# Designing a minibinder against a Sulfurovum Mrr-domain protein

The target is a type IV restriction endonuclease Mrr domain-containing protein from Sulfurovum sp. AS07-7, possibly just one domain of it. The site covers its N-terminal helix and the loop and strand that follow.

Target sequence: MKELVELLAKKGIVFKSLKSIDASKLKSRKKIDIYIGVDLKNSYCALFQIYKKSRFIKKDANEVVELVQRLETFNESKIKFRYIIIKSPICSKAKLFLEENDFKVVEKIDAVS

Starting binder, a 78-residue helical miniprotein: NREEEERVAFRIFRKYGNLLSRVLREVRRKGRASPQEMDSLEQLFEFLQYLVEKYPEFLKGSKEYHRLRRAYRRIMSQ

Computed backbone of the complex, before any changes:
Amino acid sequence: MKELVELLAKKGIVFKSLKSIDASKLKSRKKIDIYIGVDLKNSYCALFQIYKKSRFIKKDANEVVELVQRLETFNESKIKFRYIIIKSPICSKAKLFLEENDFKVVEKIDAVS
Amino acid sequence: NREEEERVAFRIFRKYGNLLSRVLREVRRKGRASPQEMDSLEQLFEFLQYLVEKYPEFLKGSKEYHRLRRAYRRIMSQ
């Protein structure tokens, strides 16, 4: 988690707190890390880290958008900022769909040696 | 490049240090910390420690880190 916080901080994304949410609590069996964070202005943020190795397609994007809606219900609040880290190639339709749903696609970086 | 890594680390340290300082001031002003503020204080300080341990020659001796550590310990000992 500290490496993830450092990665996001390098991109100017800072959290006052970050809490891991078990995907099972959102009725998902996907291999995905889910976090809810609070930024400097006390707005809620969602962070999704995707471990899928194959191409990320629109179906995957639909599932993530659904998950953030379940996260809003779980957290009983609006998620103002939405971040997703995808390590595999992303289909242009999937990227467009995520952006239309207010996700910022954070490019993965092999930053630390 | 180690020098570039240290510049980036210092920038991140300052951002998170300022954030920790803001939360500490608010807790001091209120005289208590909510469960959320306690969690935030712990996470923020833990992250600053992580950076200091990763870049000790640059950050461990900093007056800013020492000041923040003292303020943090004072609040957490209450």

Every structure and binding effect here is a computational prediction, with nothing measured in a laboratory.

Initially, the binder's first helix lays Val8, Ile12, Tyr16 and Leu19 against the site. From its second helix, Phe47, Tyr50 and Lys54 meet the target's helix, while Ser40 and Gln43 hydrogen-bond to the strand's backbone. Each step mutates the incumbent, the best binder so far.

## Step 1: Glu42Arg, Leu44Ile

Per the model, Glu42Arg with Leu44Ile probably boosts affinity, and both carry forward. Position 42 makes no steady contact either way. Leu44 grazes target Phe15 and Lys16, and Ile44 only Lys16, so the contacts leave the gain unexplained.

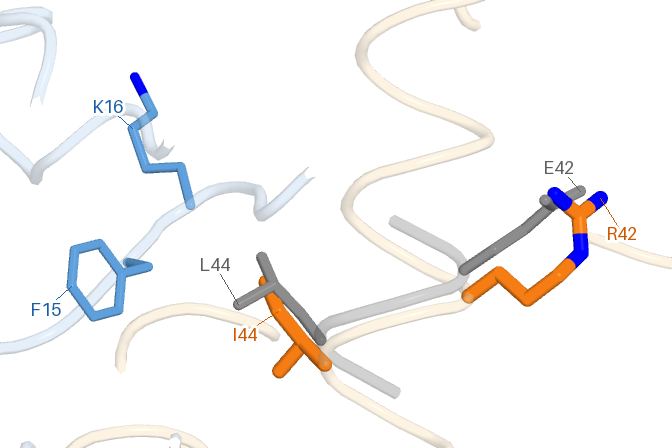
Leu44Ile and Glu42Arg with target Phe15 and Lys16; in close-ups, old side chains are gray, new ones orange and target residues blue. Here and below, any dashes link polar atoms that lie close in one sampled model; the description keeps to bonds found in a majority of the models.

## Step 2: Gln43Phe, Phe47Ala, Lys54Tyr

Carrying Gln43Phe, Phe47Ala and Lys54Tyr, the binder is predicted to interact far more weakly than the incumbent. No reliable complex emerges. The mutations remove the amide that bonds to target Leu18's backbone, the ring resting on the target's helix, and the charge paired with target Glu6. Any of these could matter.

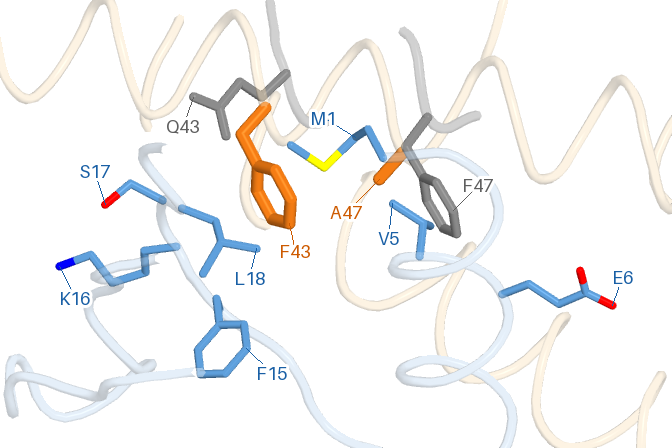
Gln43Phe and Phe47Ala with target Val5, Glu6 and Leu18.

## Step 3: Glu5Gln, Val8Gln, Tyr50His

Predicted binding by the Glu5Gln, Val8Gln, Tyr50His variant trails the incumbent's badly, and its placement is uncertain. Glu5 only brushes the target, but Val8 packs against target Lys10, and Tyr50 against target Lys2 and Glu6. Histidine may be too short to reproduce tyrosine's hydrogen bond to that glutamate.

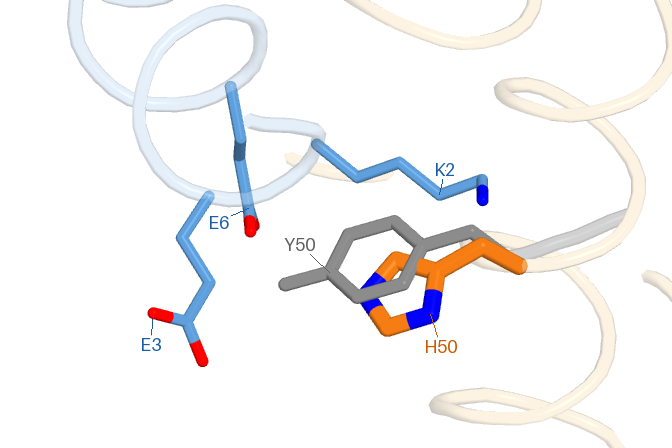
Tyr50His, overlaid on the incumbent's pose, with target Lys2, Glu3 and Glu6.

## Step 4: Lys15Leu, Arg22Leu, Gln49Glu

It would seem that Lys15Leu, Arg22Leu and Gln49Glu leave predicted affinity higher, making this the new incumbent. Leu15 skims target Val14, plausibly a better neighbor for leucine than for lysine, while positions 22 and 49 make no steady contact. Along the strand, binder Asp39 gains a hydrogen bond to target Ser20's backbone, Ser40 switches from target Lys16 to Leu18, and Gln43 trades its bond there for packing.

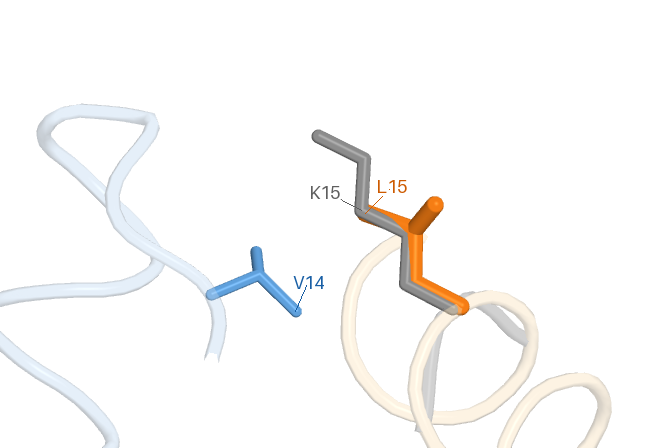
Lys15Leu beside target Val14, with the old binder overlaid on the new pose.

## Step 5: Tyr16Arg, Ser40Thr, Ile44Leu

The modelled interface after Tyr16Arg, Ser40Thr and Ile44Leu is plausibly much less stable. The model cannot settle on a pose. Tyr16 normally covers target Val5, Val14 and Phe15 and bonds to Phe15's backbone. A flexible, charged arginine seems ill suited to that hydrophobic patch, though the subtler mutations may contribute.

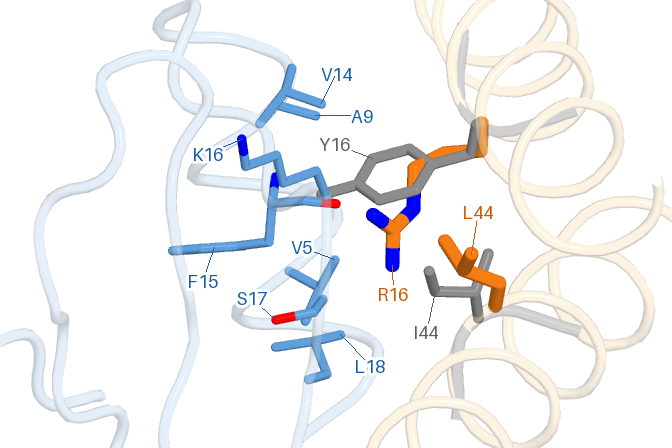
Tyr16Arg and Ile44Leu, overlaid on the incumbent's pose, with target Val5, Val14, Phe15 and Lys16.

## Step 6: Val8Ile, Asp39Glu, Tyr50Trp

Carrying Val8Ile, Asp39Glu and Tyr50Trp, the binder is impaired in predicted binding relative to the incumbent. Ile8 still meets target Lys10, but Glu39 loses the bond to target Ser20. Trp50 spreads over target Lys2, Glu3 and Glu6 without tyrosine's hydrogen bond, suggesting that extra surface does not make up for lost polar contacts.

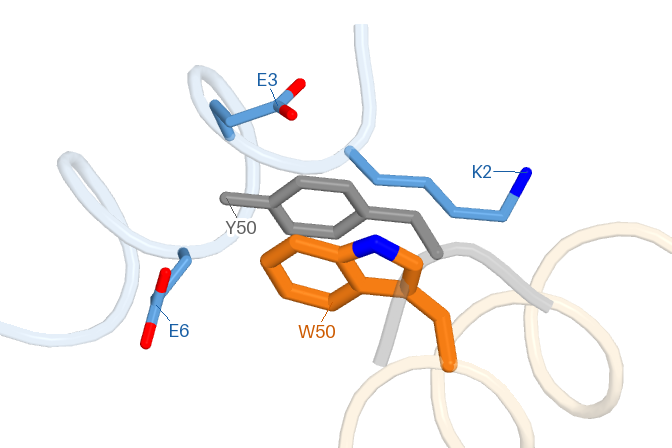
Tyr50Trp with target Lys2, Glu3 and Glu6.

## Step 7: Ser40His, Lys60Gly

Per the model, Ser40His with Lys60Gly probably lowers affinity sharply. His40 packs against target Lys16, giving up serine's bond to target Leu18's backbone. Position 60 lies in a loop without steady target contact, where glycine might loosen the binder. Their effects cannot be separated here.

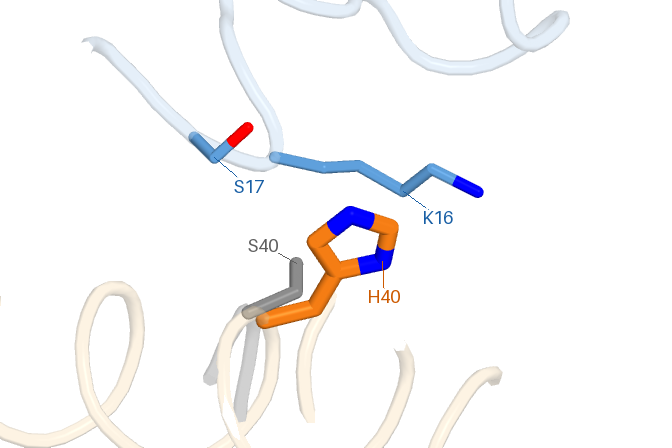
Ser40His with target Lys16 and Ser17, the old binder overlaid on the new pose.

## Step 8: Phe47Tyr, Tyr50Asp, Tyr55Arg

With Phe47Tyr, Tyr50Asp and Tyr55Arg, the computed interaction is far weaker than the incumbent's, and no trustworthy pose remains. All three original rings lie by target Glu6, Tyr55 only marginally. Asp50 replaces a hydrogen-bond donor with a negative charge that likely repels this glutamate.

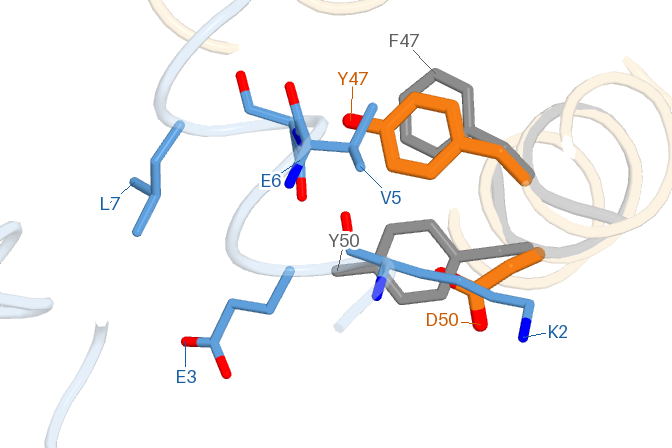
Phe47Tyr and Tyr50Asp, overlaid on the incumbent's pose, with target Lys2, Val5 and Glu6.

## Step 9: Leu19Ala, Asp39Asn, Arg74Glu

Predicted binding by the Leu19Ala, Asp39Asn, Arg74Glu variant surpasses the incumbent's, and all three stay. Leu19's packing on target Lys16 and Leu40 shrinks to a light touch on Val14 and Leu40. Asn39 drops the bond to target Ser20, and position 74 remains out of contact.

Meanwhile, binder Arg11 bonds to target Lys10's backbone, Ile12 packs on that lysine, and Leu15 settles onto target Val14. The smaller alanine may let the first helix seat better.

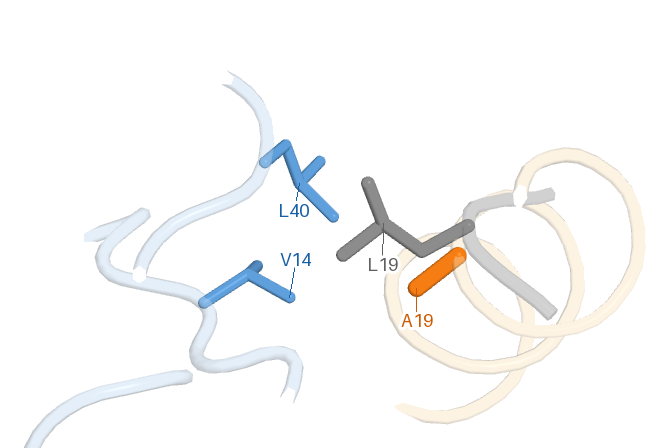
Leu19Ala with target Val14 and Leu40, the old binder overlaid on the new pose.

## Step 10: Ile12Val, Ser34Thr

It would seem that Ile12Val and Ser34Thr leave predicted affinity about where it was, so the incumbent stays. Valine, also branched and hydrophobic, preserves the packing on target Ala9 and Lys10. Loop position 34 has no steady partner either way.

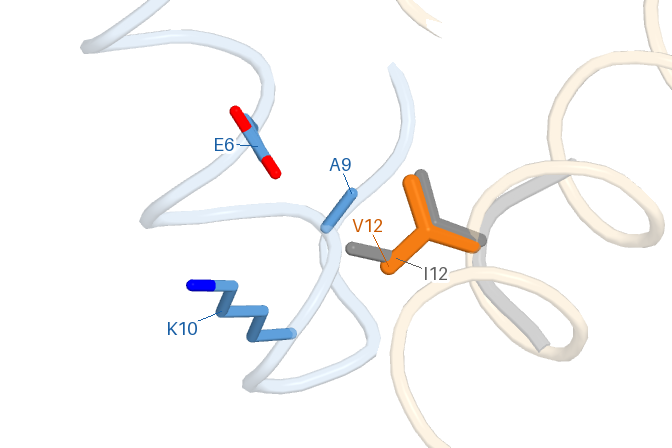
Ile12Val with target Glu6, Ala9 and Lys10.

## Step 11: Phe10Glu, Gly17Ala, Ile75Val

The modelled interface after Phe10Glu, Gly17Ala and Ile75Val is plausibly about as stable as before, and none is kept. These helical positions make no steady target contact, which may explain the tolerance. Binder Leu22 loses its packing on target Leu40 at no evident cost.

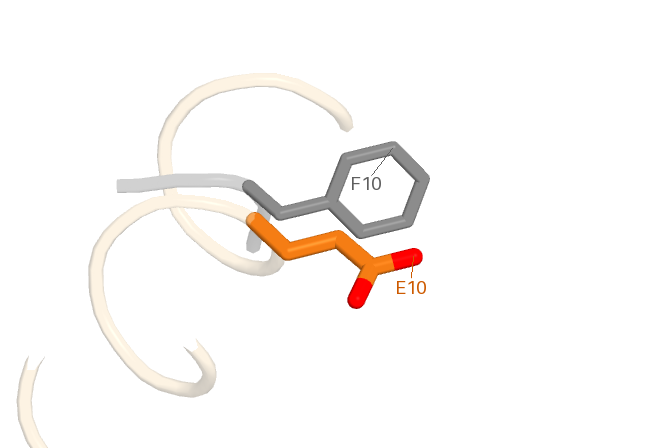
Phe10Glu, with no target residue close enough to draw.

## Step 12: Glu6Arg, Leu20Phe, Ser40His

Carrying Glu6Arg, Leu20Phe and Ser40His, the binder is improved in predicted binding and becomes the incumbent. Neither Arg6 nor Phe20 steadily touches the target. Ser40, by now bonded to target Lys16's backbone, gives way to a histidine that simply packs against that lysine. Binder Ile44 joins it, while Ile12 and Lys54 gain packing on target Glu6.

Ser40His also features in step 7's steep decline, so the outcome appears to depend on its companions and background.

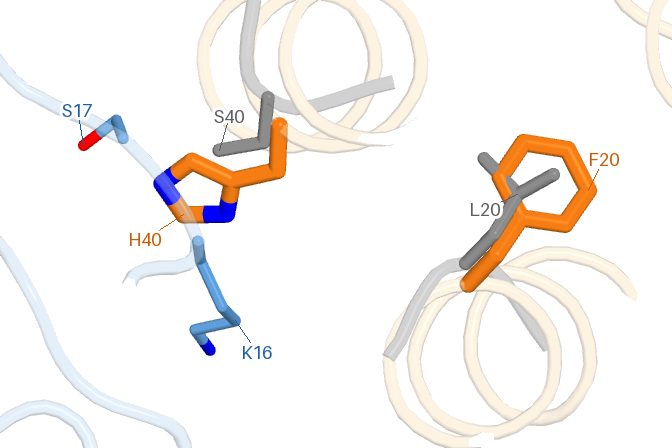
Ser40His and Leu20Phe with target Lys16 and Ser17.

## Step 13: Ala19Val, Ile44Leu, Tyr50Phe

Per the model, combining Ala19Val, Ile44Leu and Tyr50Phe probably cuts affinity steeply. Val19 brushes more of the target without packing firmly, and Leu44 loses target Lys16. Phe50 still lies against the target's helix but lacks the hydroxyl that bonds to Glu6, a likely part of the cost.

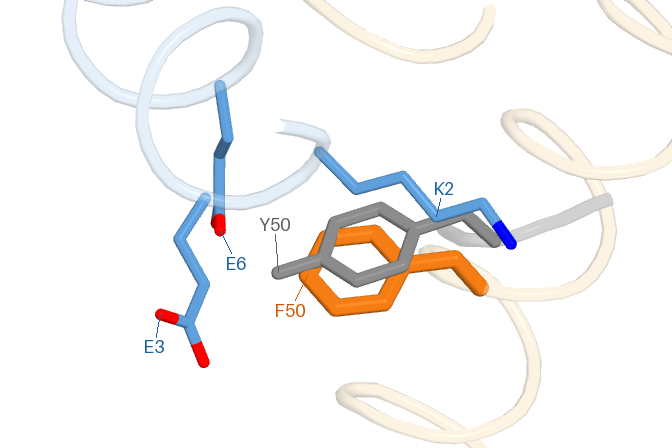
Tyr50Phe with target Lys2, Glu3 and Glu6.

## Step 14: Val8Gly, Leu51Tyr

With Val8Gly and Leu51Tyr, the predicted interaction is weaker than the incumbent's. Glycine abandons target Lys10 and may destabilize the first helix, while binder Arg11 loses its backbone bond. Tyr51 packs on target Glu6, which leucine only grazes, but Ile12 and Tyr50 stop doing so, perhaps crowded out.

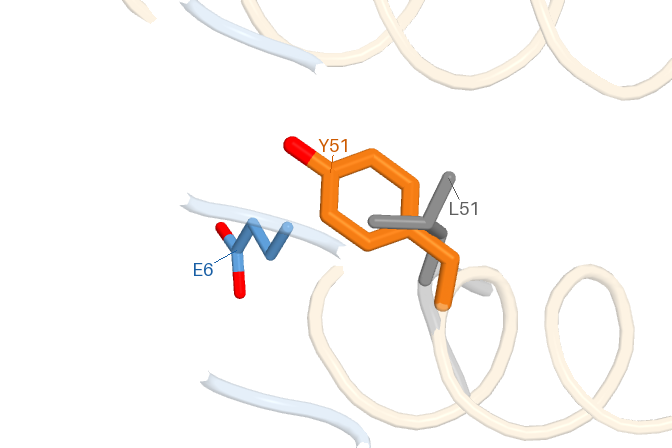
Leu51Tyr with target Glu6.

## Step 15: Ile12Lys, His40Arg, Phe47Leu

Computed binding by the Ile12Lys, His40Arg, Phe47Leu variant falls far behind the incumbent's, with no dependable pose. Lys12 and Arg40 bring positive charges beside target Lys10 and Lys16, respectively, inviting repulsion. Leu47 also gives up the broad ring covering target Lys2, Val5 and Glu6.

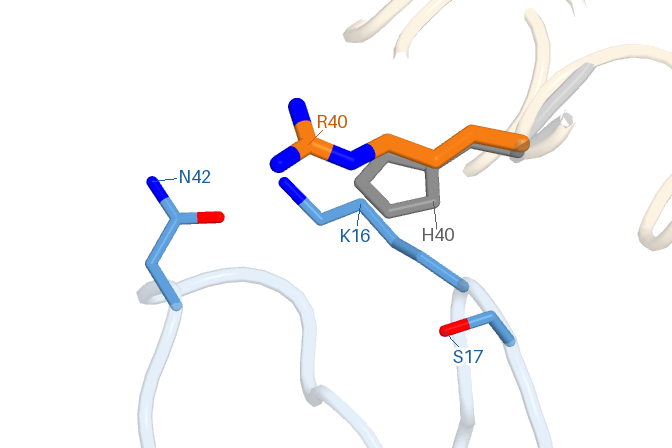
His40Arg, overlaid on the incumbent's pose, with target Lys16, Ser17 and Asn42.

## Step 16: Val8Trp, Arg11Gln, His40Gln

It would seem that Val8Trp, Arg11Gln and His40Gln leave predicted affinity lower. Trp8 and Gln40 retain packing on target Lys10 and Lys16, respectively. The shorter Gln11, however, misses arginine's bond to the target backbone, and binder Tyr50 loses packing on target Glu6. Either loss could contribute.

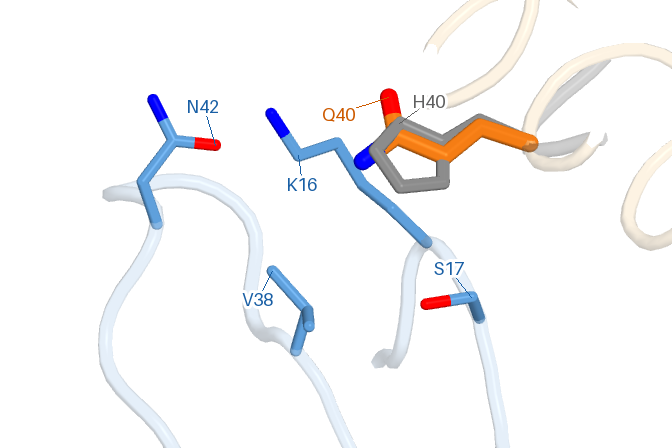
His40Gln with target Lys16, Ser17, Val38 and Asn42.

## Step 17: Ile12His, Leu15Ile, Tyr16Met

The modelled interface after Ile12His, Leu15Ile and Tyr16Met is plausibly far less stable, and the binder's position is unresolved. These neighbors normally cover a patch including target Val5, Ala9 and Val14. Histidine adds polarity there, isoleucine changes the shape, and methionine cannot supply tyrosine's bond to target Phe15's backbone.

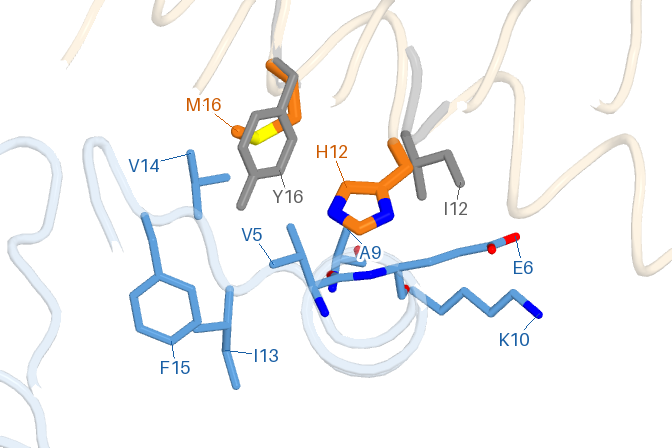
Tyr16Met and Ile12His, overlaid on the incumbent's pose, with target Val5, Ala9, Val14 and Phe15.

## Step 18: Ile12Ser, Phe47Val, Leu51Phe

Carrying Ile12Ser, Phe47Val and Leu51Phe, the binder is expected to bind less well than the incumbent. It also docks differently: Ser12 loses steady contact, Val47 moves to target Val14 and Leu40, and Phe51 meets target Lys16. Shrinking the side chains that grip the target's helix probably releases the original arrangement.

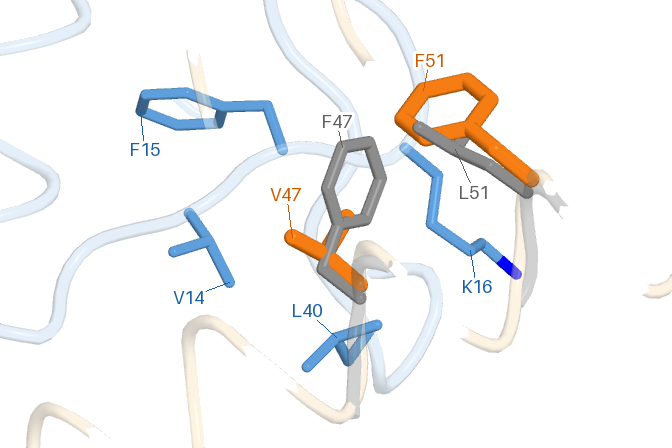
Phe47Val and Leu51Phe with target Val14, Lys16 and Leu40, the old binder overlaid on the new pose.

## Step 19: Leu15Arg, Glu46Trp, Phe47Tyr

Per the model, Leu15Arg, Glu46Trp and Phe47Tyr together probably reduce affinity substantially. Arg15 leaves target Val14 to bond with the backbones of Ala9 and Lys10, and Trp46 finds no steady partner. Tyr47 bonds to target Glu6's backbone, but binder Tyr50 loses its hold on that residue, and Arg11 loses its own bond. The new hydrogen bonds seem to displace more useful contacts.

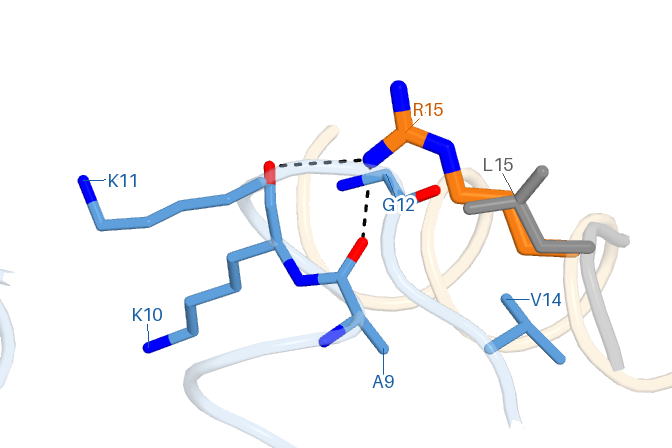
Leu15Arg with target Ala9, Lys10, Gly12 and Val14.

## The final design

The best design comes from step 12 and accumulates the mutations of steps 1, 4, 9 and 12. Its predicted binding is far better than the starting binder's, with a confidently modelled interface.

Final sequence: NREEERRVAFRIFRLYGNAFSLVLREVRRKGRASPQEMNHLRQIFEFLEYLVEKYPEFLKGSKEYHRLRRAYREIMSQ

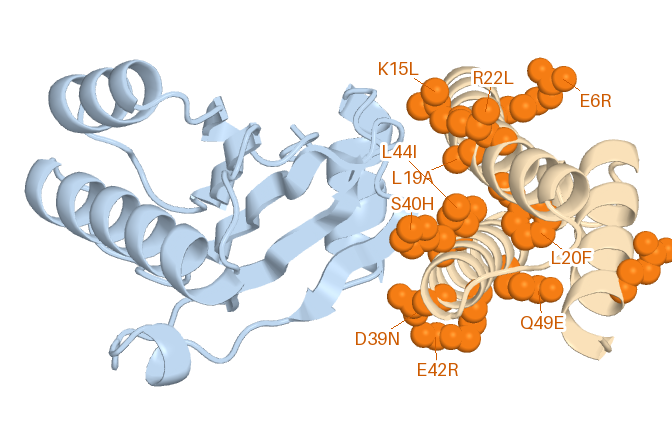
The final complex, with the target pale blue, the binder pale orange and side chains that differ from the start as orange spheres.

## What this target wants

Because mutations always arrive in groups, individual preferences remain inferences. Along the target's helix, the predictions favor Phe47 over target Lys2, Val5 and Glu6, with the binder's Tyr50, Lys54 and Tyr55 offering that glutamate hydrogen bonds and a positive charge. Every variant replacing Phe47 or Tyr50 fares worse.

On the binder's first helix, they favor Val8 against target Lys10, Arg11 reaching its backbone, and a branched hydrophobe, isoleucine or valine, at position 12. Leu15 suits target Val14, while Tyr16 both covers the hydrophobic patch and bonds to target Phe15's backbone. Small Ala19 accompanies a predicted gain.

At the strand, the favored arrangement has binder Val23, Ile44 and, in this background, His40 packing around target Lys16, with Gln43 bonding to target Leu18's backbone.

The predictions argue against polar or charged residues at binder position 12, losing the tyrosines at 16 and 50, shrinking Phe47, and placing an acid opposite target Glu6. They also caution against adding bulk or hydrogen bonds at the expense of these established contacts.